Mutating an antibody Fv against a methionine ABC transporter ATP-binding protein

Target, from Streptomyces sp. WM6378 (possibly a single domain): MLSPHSYVVHELLALLRSRERRAAQSPWDARARQARDDAAYTLCVLMGERTTAAAVESAERHLAHSRGVVLPNVALAPDRAV

Starting Fv: VH: EVQLVQSGPELKKPGASVKVSCKASGYTKEIKIVNWVRQAPGQGLEWMGWILTNTGEPTYADDFKGRFVFSLDTSVSTAYLQISSLKAEDTAVYYCERDVGLENWGQGTLVTVSS VL: DIQVTQSPSSLSASVGDRVTITCITSTDVGFLVNWYQQKPGKVPKLLISGASILEPGVPSRFSGSGSGTDFTLTISSLQPEDVATYYCLQLLGKPFTFGQGTKVEIK

The predicted pose of the binder on its target:
Amino acid sequence: MLSPHSYVVHELLALLRSRERRAAQSPWDARARQARDDAAYTLCVLMGERTTAAAVESAERHLAHSRGVVLPNVALAPDRAV
Amino acid sequence: EVQLVQSGPELKKPGASVKVSCKASGYTKEIKIVNWVRQAPGQGLEWMGWILTNTGEPTYADDFKGRFVFSLDTSVSTAYLQISSLKAEDTAVYYCERDVGLENWGQGTLVTVSS
Amino acid sequence: DIQVTQSPSSLSASVGDRVTITCITSTDVGFLVNWYQQKPGKVPKLLISGASILEPGVPSRFSGSGSGTDFTLTISSLQPEDVATYYCLQLLGKPFTFGQGTKVEIK
């Protein structure tokens, strides 16, 4: 169900969330903050938004529309095994 | 569905300037960024940077800061790459490409810089 | 800049052979790698998005795999129309960077 573009949006959003968690767990680690900021910037570019919050909202809206279904708590990726 | 049509080939002398255009047609409201990619003859692809269509804010790779300028004219759905103070090493095909992860490339514009 | 190294730089194989091209990034880019095909004299064409997702119209003999820093493009049974140069592109760090390319030829 996911188009190739929607898959890239999905993976980038997941990466951003993972890096946000890493940075929160290691507040003194500049590398963790930079990794978070890189993912956030790229999501902003991909979604055409000026802020991370707007980019996240736009990405979530895009993914919900692209699937055409109510999203469960588990990720959907057409060619992925665990 | 979206097409990107670039301006024709250019032959320039060192020190001149060139402006390559990339006109979008079709459903252009969904284009959020325009990327620029360079390919020198017989060489690989180089990502030069991109420009956000909603703000006109450009981002350049380090090797392309200075003489390379991205711009937009949204009234005609057109992105531009301007290269000033042309050098022989600027000889290449220049591509525009919409949005990361989508398959809309312009046909390329050959810029030749020779004495 | 995130460095992207492709290998091999070129290869020659017979029709029907399995071909494998690798792409290694200098830092973890998650799944944010695209693969492009450029046939001689043509514009690049996107084959694979997000490391593993085939673009519409791409033959199923093409597949992509990997995450983090190690990525692979595979052609399960090489065909004459697959003669091209293949590029990977990392899409996480600024700037985006291509691998140097892998030229694929038929013996």

The site comprised two helical stretches of the target, roughly Pro4 to Arg19 and Asp38 to Met47, and the loop from Gly48 to Arg50. Numbering is sequential along each chain, rather than by an antibody scheme, and binder residues are marked VH or VL. Nothing was measured in a lab; every structure and outcome was computed.

The first candidate was VL D28M, in CDR-L1, where the backbone of Asp28 hydrogen-bonded to target Arg19. The mutation left the predicted hold looser than the starting design's. No reliable pose emerged. A backbone bond need not depend on the side chain, but losing a negative charge near arginine may have mattered.

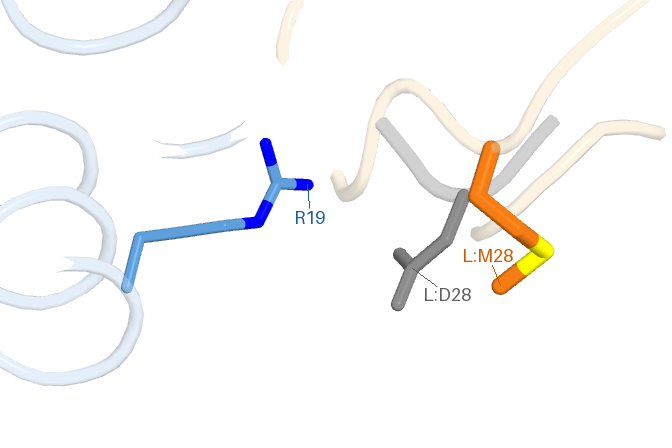
VL D28M beside target Arg19, with the old side chain gray, the new one orange and target residues blue. Here and below, any dashes link polar atoms that lie close in one sampled model; a bond that most other predictions lack is treated as absent in the text.

VH T55L replaced a CDR-H2 threonine that rested against target Arg50. The variant was seemingly a weaker binder in the model. Its placement was uncertain, so it is only a guess that the larger, nonpolar leucine suited this charged loop poorly.

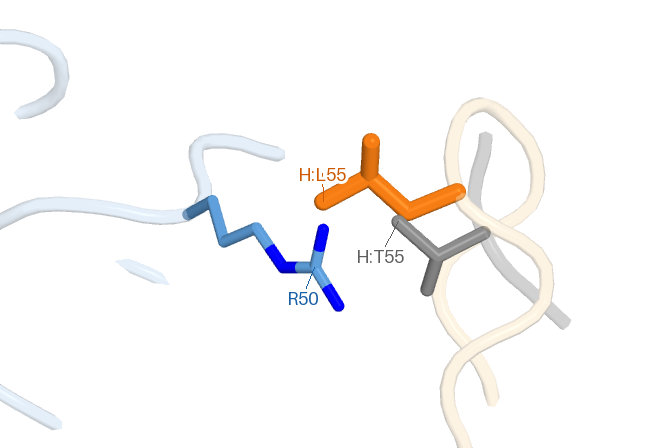
VH T55L beside target Arg50.

VL P56L changed a proline at the end of CDR-L2 that packed against target Pro4. This candidate was predicted to bind more weakly than the starting design. It too lacked a dependable pose; proline's rigidity may have helped shape the loop.

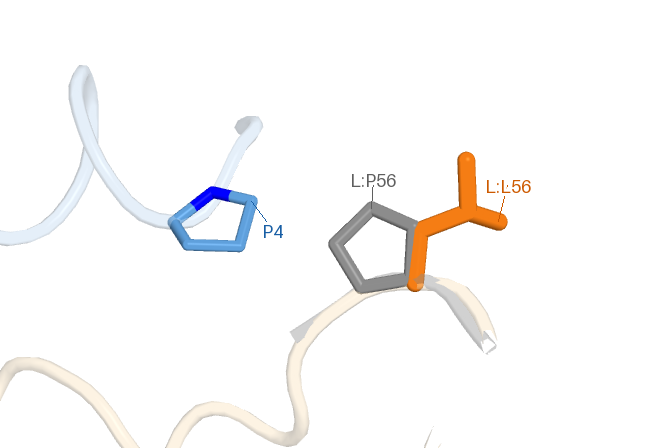
VL P56L, overlaid on the earlier design's pose, near target Pro4.

VH G101L and VH L102Y came together in CDR-H3, where Gly101 grazed target His5 and Leu102 packed against it. The pair showed improved predicted binding and was carried forward. VH Leu101 reached target Val8 and Leu46, while VH Tyr102 lay against Pro4 and His5 and hydrogen-bonded to their backbone. Bridging hydrophobic residues from both helices probably helped, though this candidate could not separate the mutations.

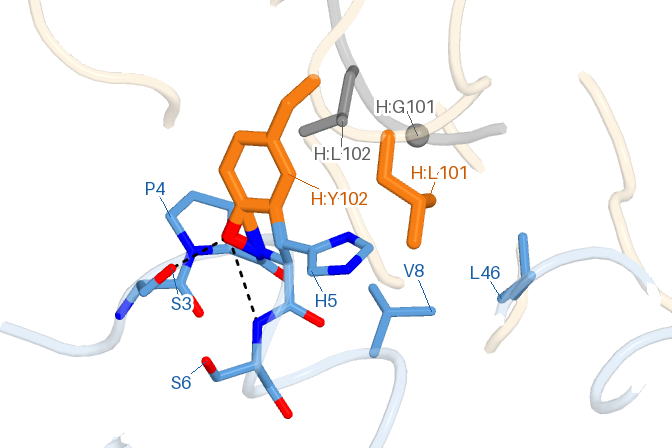
VH G101L and L102Y among target Pro4, His5, Val8 and Leu46.

VH L52R altered a CDR-H2 leucine with no consistent target contact. The modelled interface bound better, making this the best design so far. VH Arg52 packed on target Val45 and hydrogen-bonded to the backbone of Cys44 and Glu49. Nearby, VH Lys32 regained contact with Met47 and Gly48, and VH Asn54 added a backbone hydrogen bond with Arg50. Arginine's long hydrogen-bond donor plausibly suited the carbonyls exposed where a helix ends.

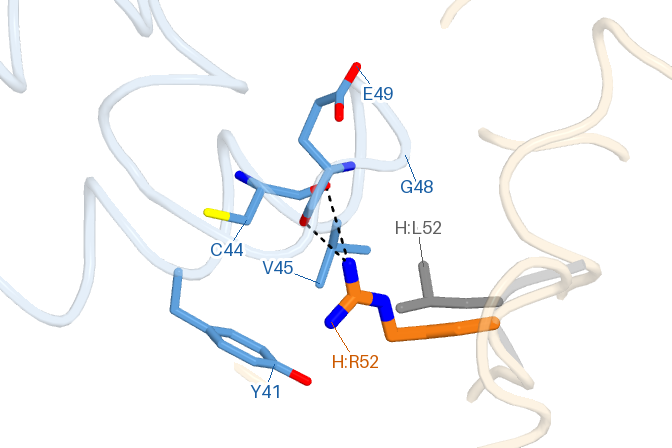
VH L52R near target Cys44, Val45 and Glu49.

The next candidate combined VL S52K, at a CDR-L2 serine without lasting contact, and VL L91F, at a CDR-L3 leucine touching target Val8. The predicted grip tightened, and both were kept. VL Lys52 lay against Tyr7 and VL Phe91 stayed on Val8; VH Val100 gained Leu46, while VL Ser49 lost Pro4. Either lysine's reach or phenylalanine's broader surface could have been responsible.

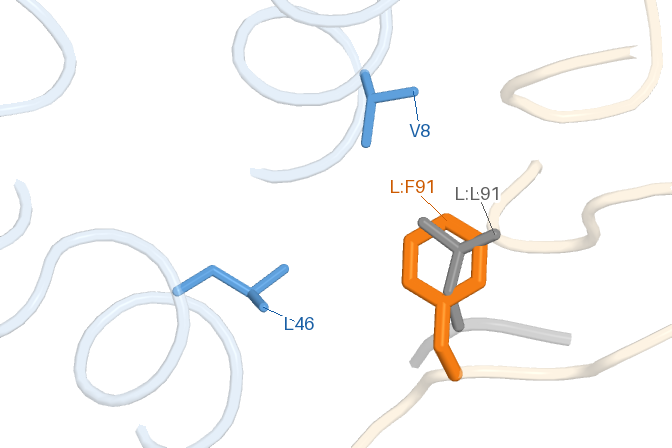
VL L91F with target Val8 and Leu46.

VL I53F enlarged a CDR-L2 residue that packed on target Pro4 and Tyr7. It left the computed hold looser than that of the best design so far. Phenylalanine touched the same residues, so the contacts gave no explanation; a flat ring may have fitted less well than a branched side chain.

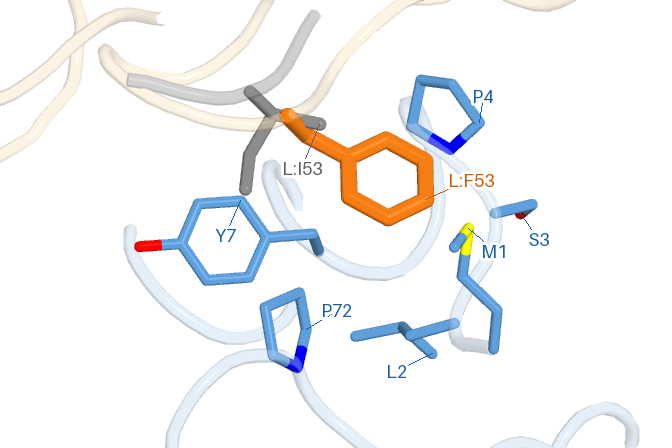
VL I53F by target Pro4 and Tyr7.

VL V33L changed a CDR-L1 valine that had no persistent contact with the target. In the modelled complex, the variant seemed about as good a binder as before, and it was not adopted. Leucine also stayed clear of the target, which probably explained the indifference.

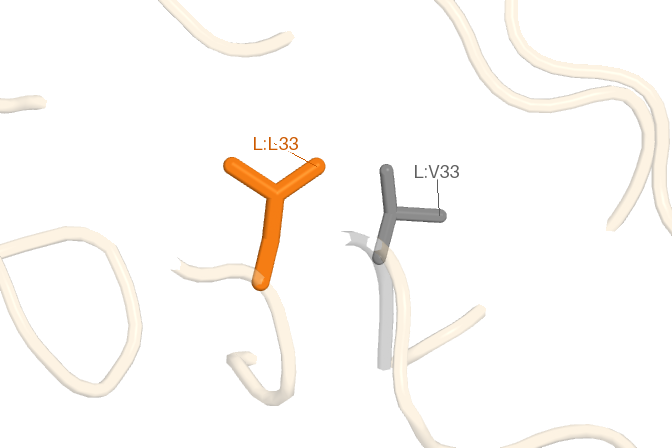
VL V33L, with no target residue near enough to draw.

VH N54S was tried together with VL I53F. In CDR-H2, Asn54 hydrogen-bonded to the backbone of target Gly48, while VL Ile53 sat on Pro4 and Tyr7. The candidate was a weaker predicted binder than the best design so far. Serine only brushed Gly48, and phenylalanine kept isoleucine's partners. VH Leu101 gained a backbone hydrogen bond with His5, but VH Tyr102 lost its bond there, VH Arg52 left Val45 and VL Glu55 left Pro4. Serine may have been too short, but since I53F was unfavorable alone, its share was unclear.

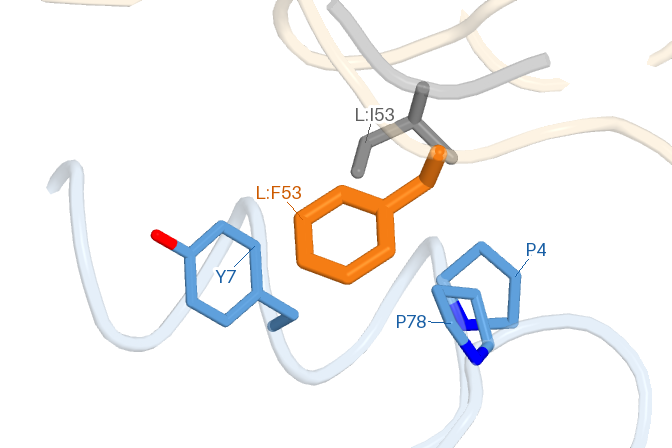
VL I53F in the double mutant, with target Pro4 and Tyr7.

VL G50V and VL G93Q added side chains in CDR-L2 and CDR-L3, where Gly50 skimmed target Tyr7 and Val8, and Gly93 skimmed Thr42. The variant showed greatly reduced predicted binding. It had no trustworthy pose. Either glycine might have allowed a close approach or an unusual backbone turn, and neither mutation could be singled out.

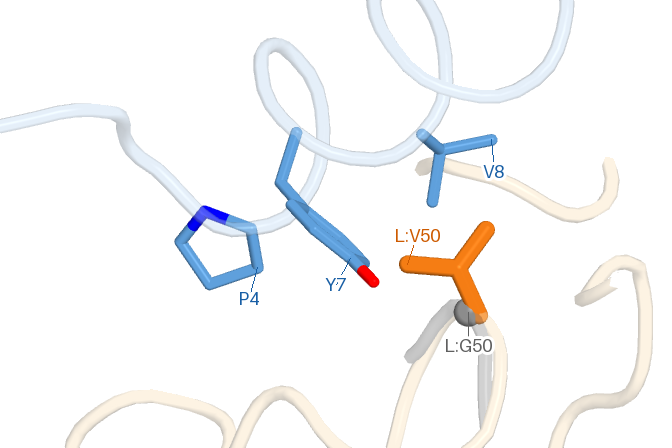
VL G50V, overlaid on the earlier design's pose, near target Pro4, Tyr7 and Val8.

VH Y102L restored the original leucine where tyrosine packed against and hydrogen-bonded to target His5. The interface was computed to bind worse. Leucine still touched His5, without the bond. VH Leu101 gained His5 but lost Val9, and VH Val100 lost Leu46. Tyrosine therefore seemed to contribute in its own right, perhaps by positioning the rest of CDR-H3.

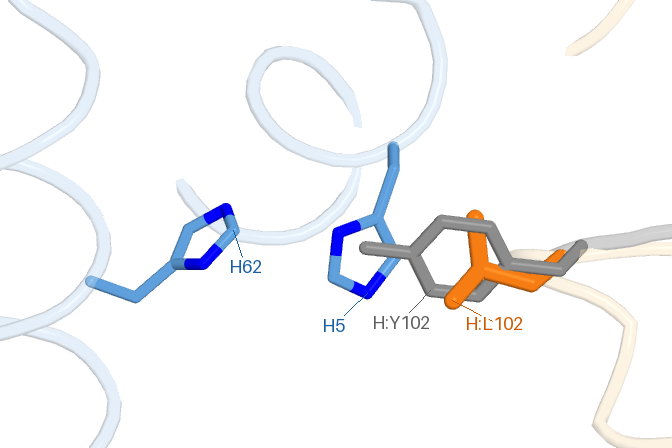
VH Y102L with target His5 and His62.

VL L92M replaced a CDR-L3 leucine lying on target Leu15 and Ala39. The predicted grip neither tightened nor loosened appreciably, and leucine stayed. Methionine kept Ala39 and exchanged Leu15 for Arg19 and Asp38, apparently an even trade.

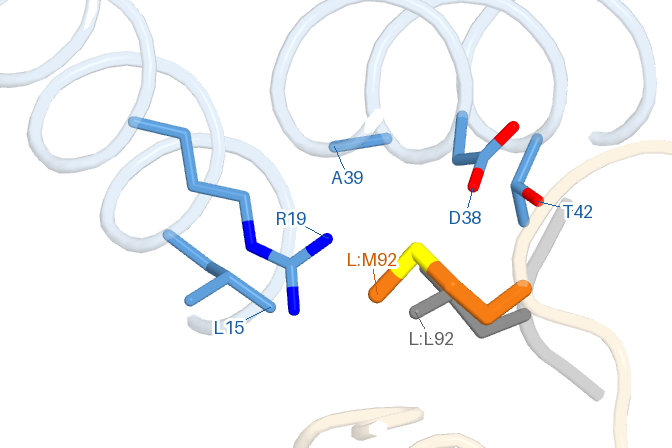
VL L92M among target Leu15, Arg19, Asp38 and Ala39.

VL I53G removed the side chain that packed on target Pro4 and Tyr7. This left the modelled hold looser. Glycine lost Tyr7 and hardly reached Pro4. Taken with the phenylalanine result, this suggested that the position needed nonpolar bulk of about isoleucine's size and shape.

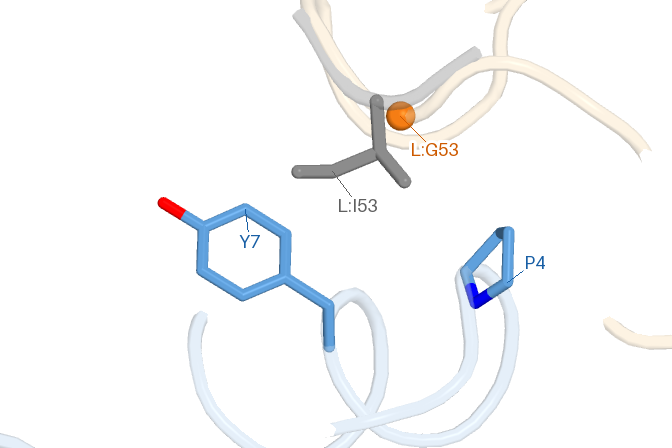
VL I53G with target Pro4 and Tyr7.

VH V100P changed a CDR-H3 valine that packed on target Leu46. The variant was seemingly a stronger binder in the model and became the best design so far. Proline made only glancing contact with Leu46, VH Asp99 moved against that residue, and VH Tyr102 lost its hydrogen bond to His5. These contacts did not account for the gain; proline may have stiffened the loop in a useful shape.

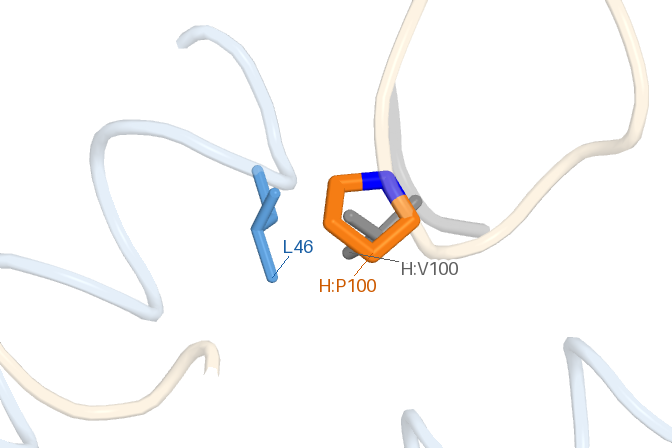
VH V100P beside target Leu46.

VH L101V shortened the CDR-H3 leucine that spanned target Val8, Val9 and Leu46. It was predicted to be a weaker binder than the best design so far. Valine touched His5 and Leu46 but lost both target valines, so it was probably too short to bridge the helices.

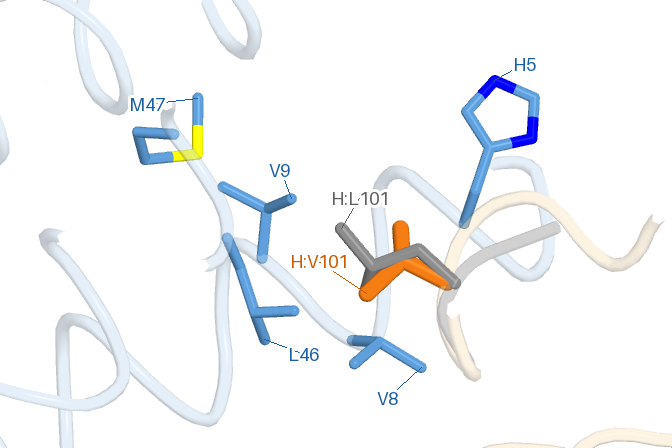
VH L101V among target His5, Val8, Val9 and Leu46.

The best design overall carried VH L52R, V100P, G101L and L102Y with VL S52K and L91F. It was predicted to bind far better than the starting Fv, with a confidently modelled interface.

Final Fv: VH: EVQLVQSGPELKKPGASVKVSCKASGYTKEIKIVNWVRQAPGQGLEWMGWIRTNTGEPTYADDFKGRFVFSLDTSVSTAYLQISSLKAEDTAVYYCERDPLYENWGQGTLVTVSS VL: DIQVTQSPSSLSASVGDRVTITCITSTDVGFLVNWYQQKPGKVPKLLISGAKILEPGVPSRFSGSGSGTDFTLTISSLQPEDVATYYCLQFLGKPFTFGQGTKVEIK

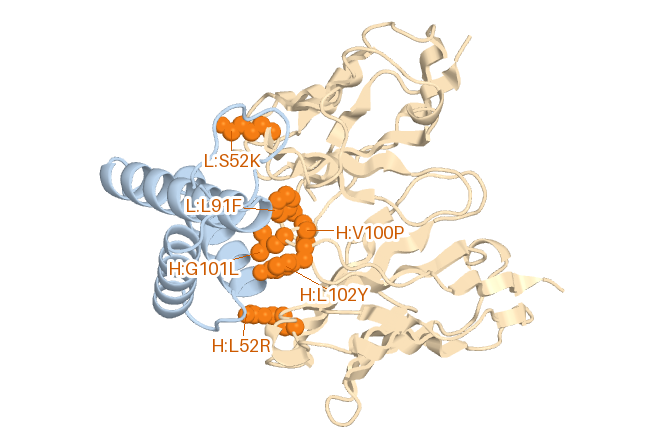
The final complex, with the target pale blue, the binder pale orange and the mutated side chains as orange spheres.

The predictions favored covering the hydrophobic surface shared by the two helices. Leucine at VH 101 was long enough to join target Val8, Val9 and Leu46, with VL Phe91 also on Val8. Tyrosine at VH 102 suited His5, perhaps more for its ring than for its hydrogen bond, which the final design lacked. Proline was preferred to valine at VH 100. Target Pro4 and Tyr7 favored a branched aliphatic residue at VL 53, beside VL Lys52, which also hydrogen-bonded to Tyr7 in the final model. VH Ile33 and Trp50 covered Val45, Trp50 also met Tyr41, and VL 92 accepted leucine or methionine on Ala39.

At the target's loop, the models favored hydrogen-bond donors able to reach the backbone, with VH Arg52 at Glu49 and VH Asn54 at Gly48. They argued against shortening VH Leu101, swapping VL Ile53 for a ring or glycine, and replacing VL Gly50 and Gly93 together with larger residues. Methionine at VL 28 and leucine at VH 55 or VL 56 were also disfavored, although the structural reasons remained uncertain.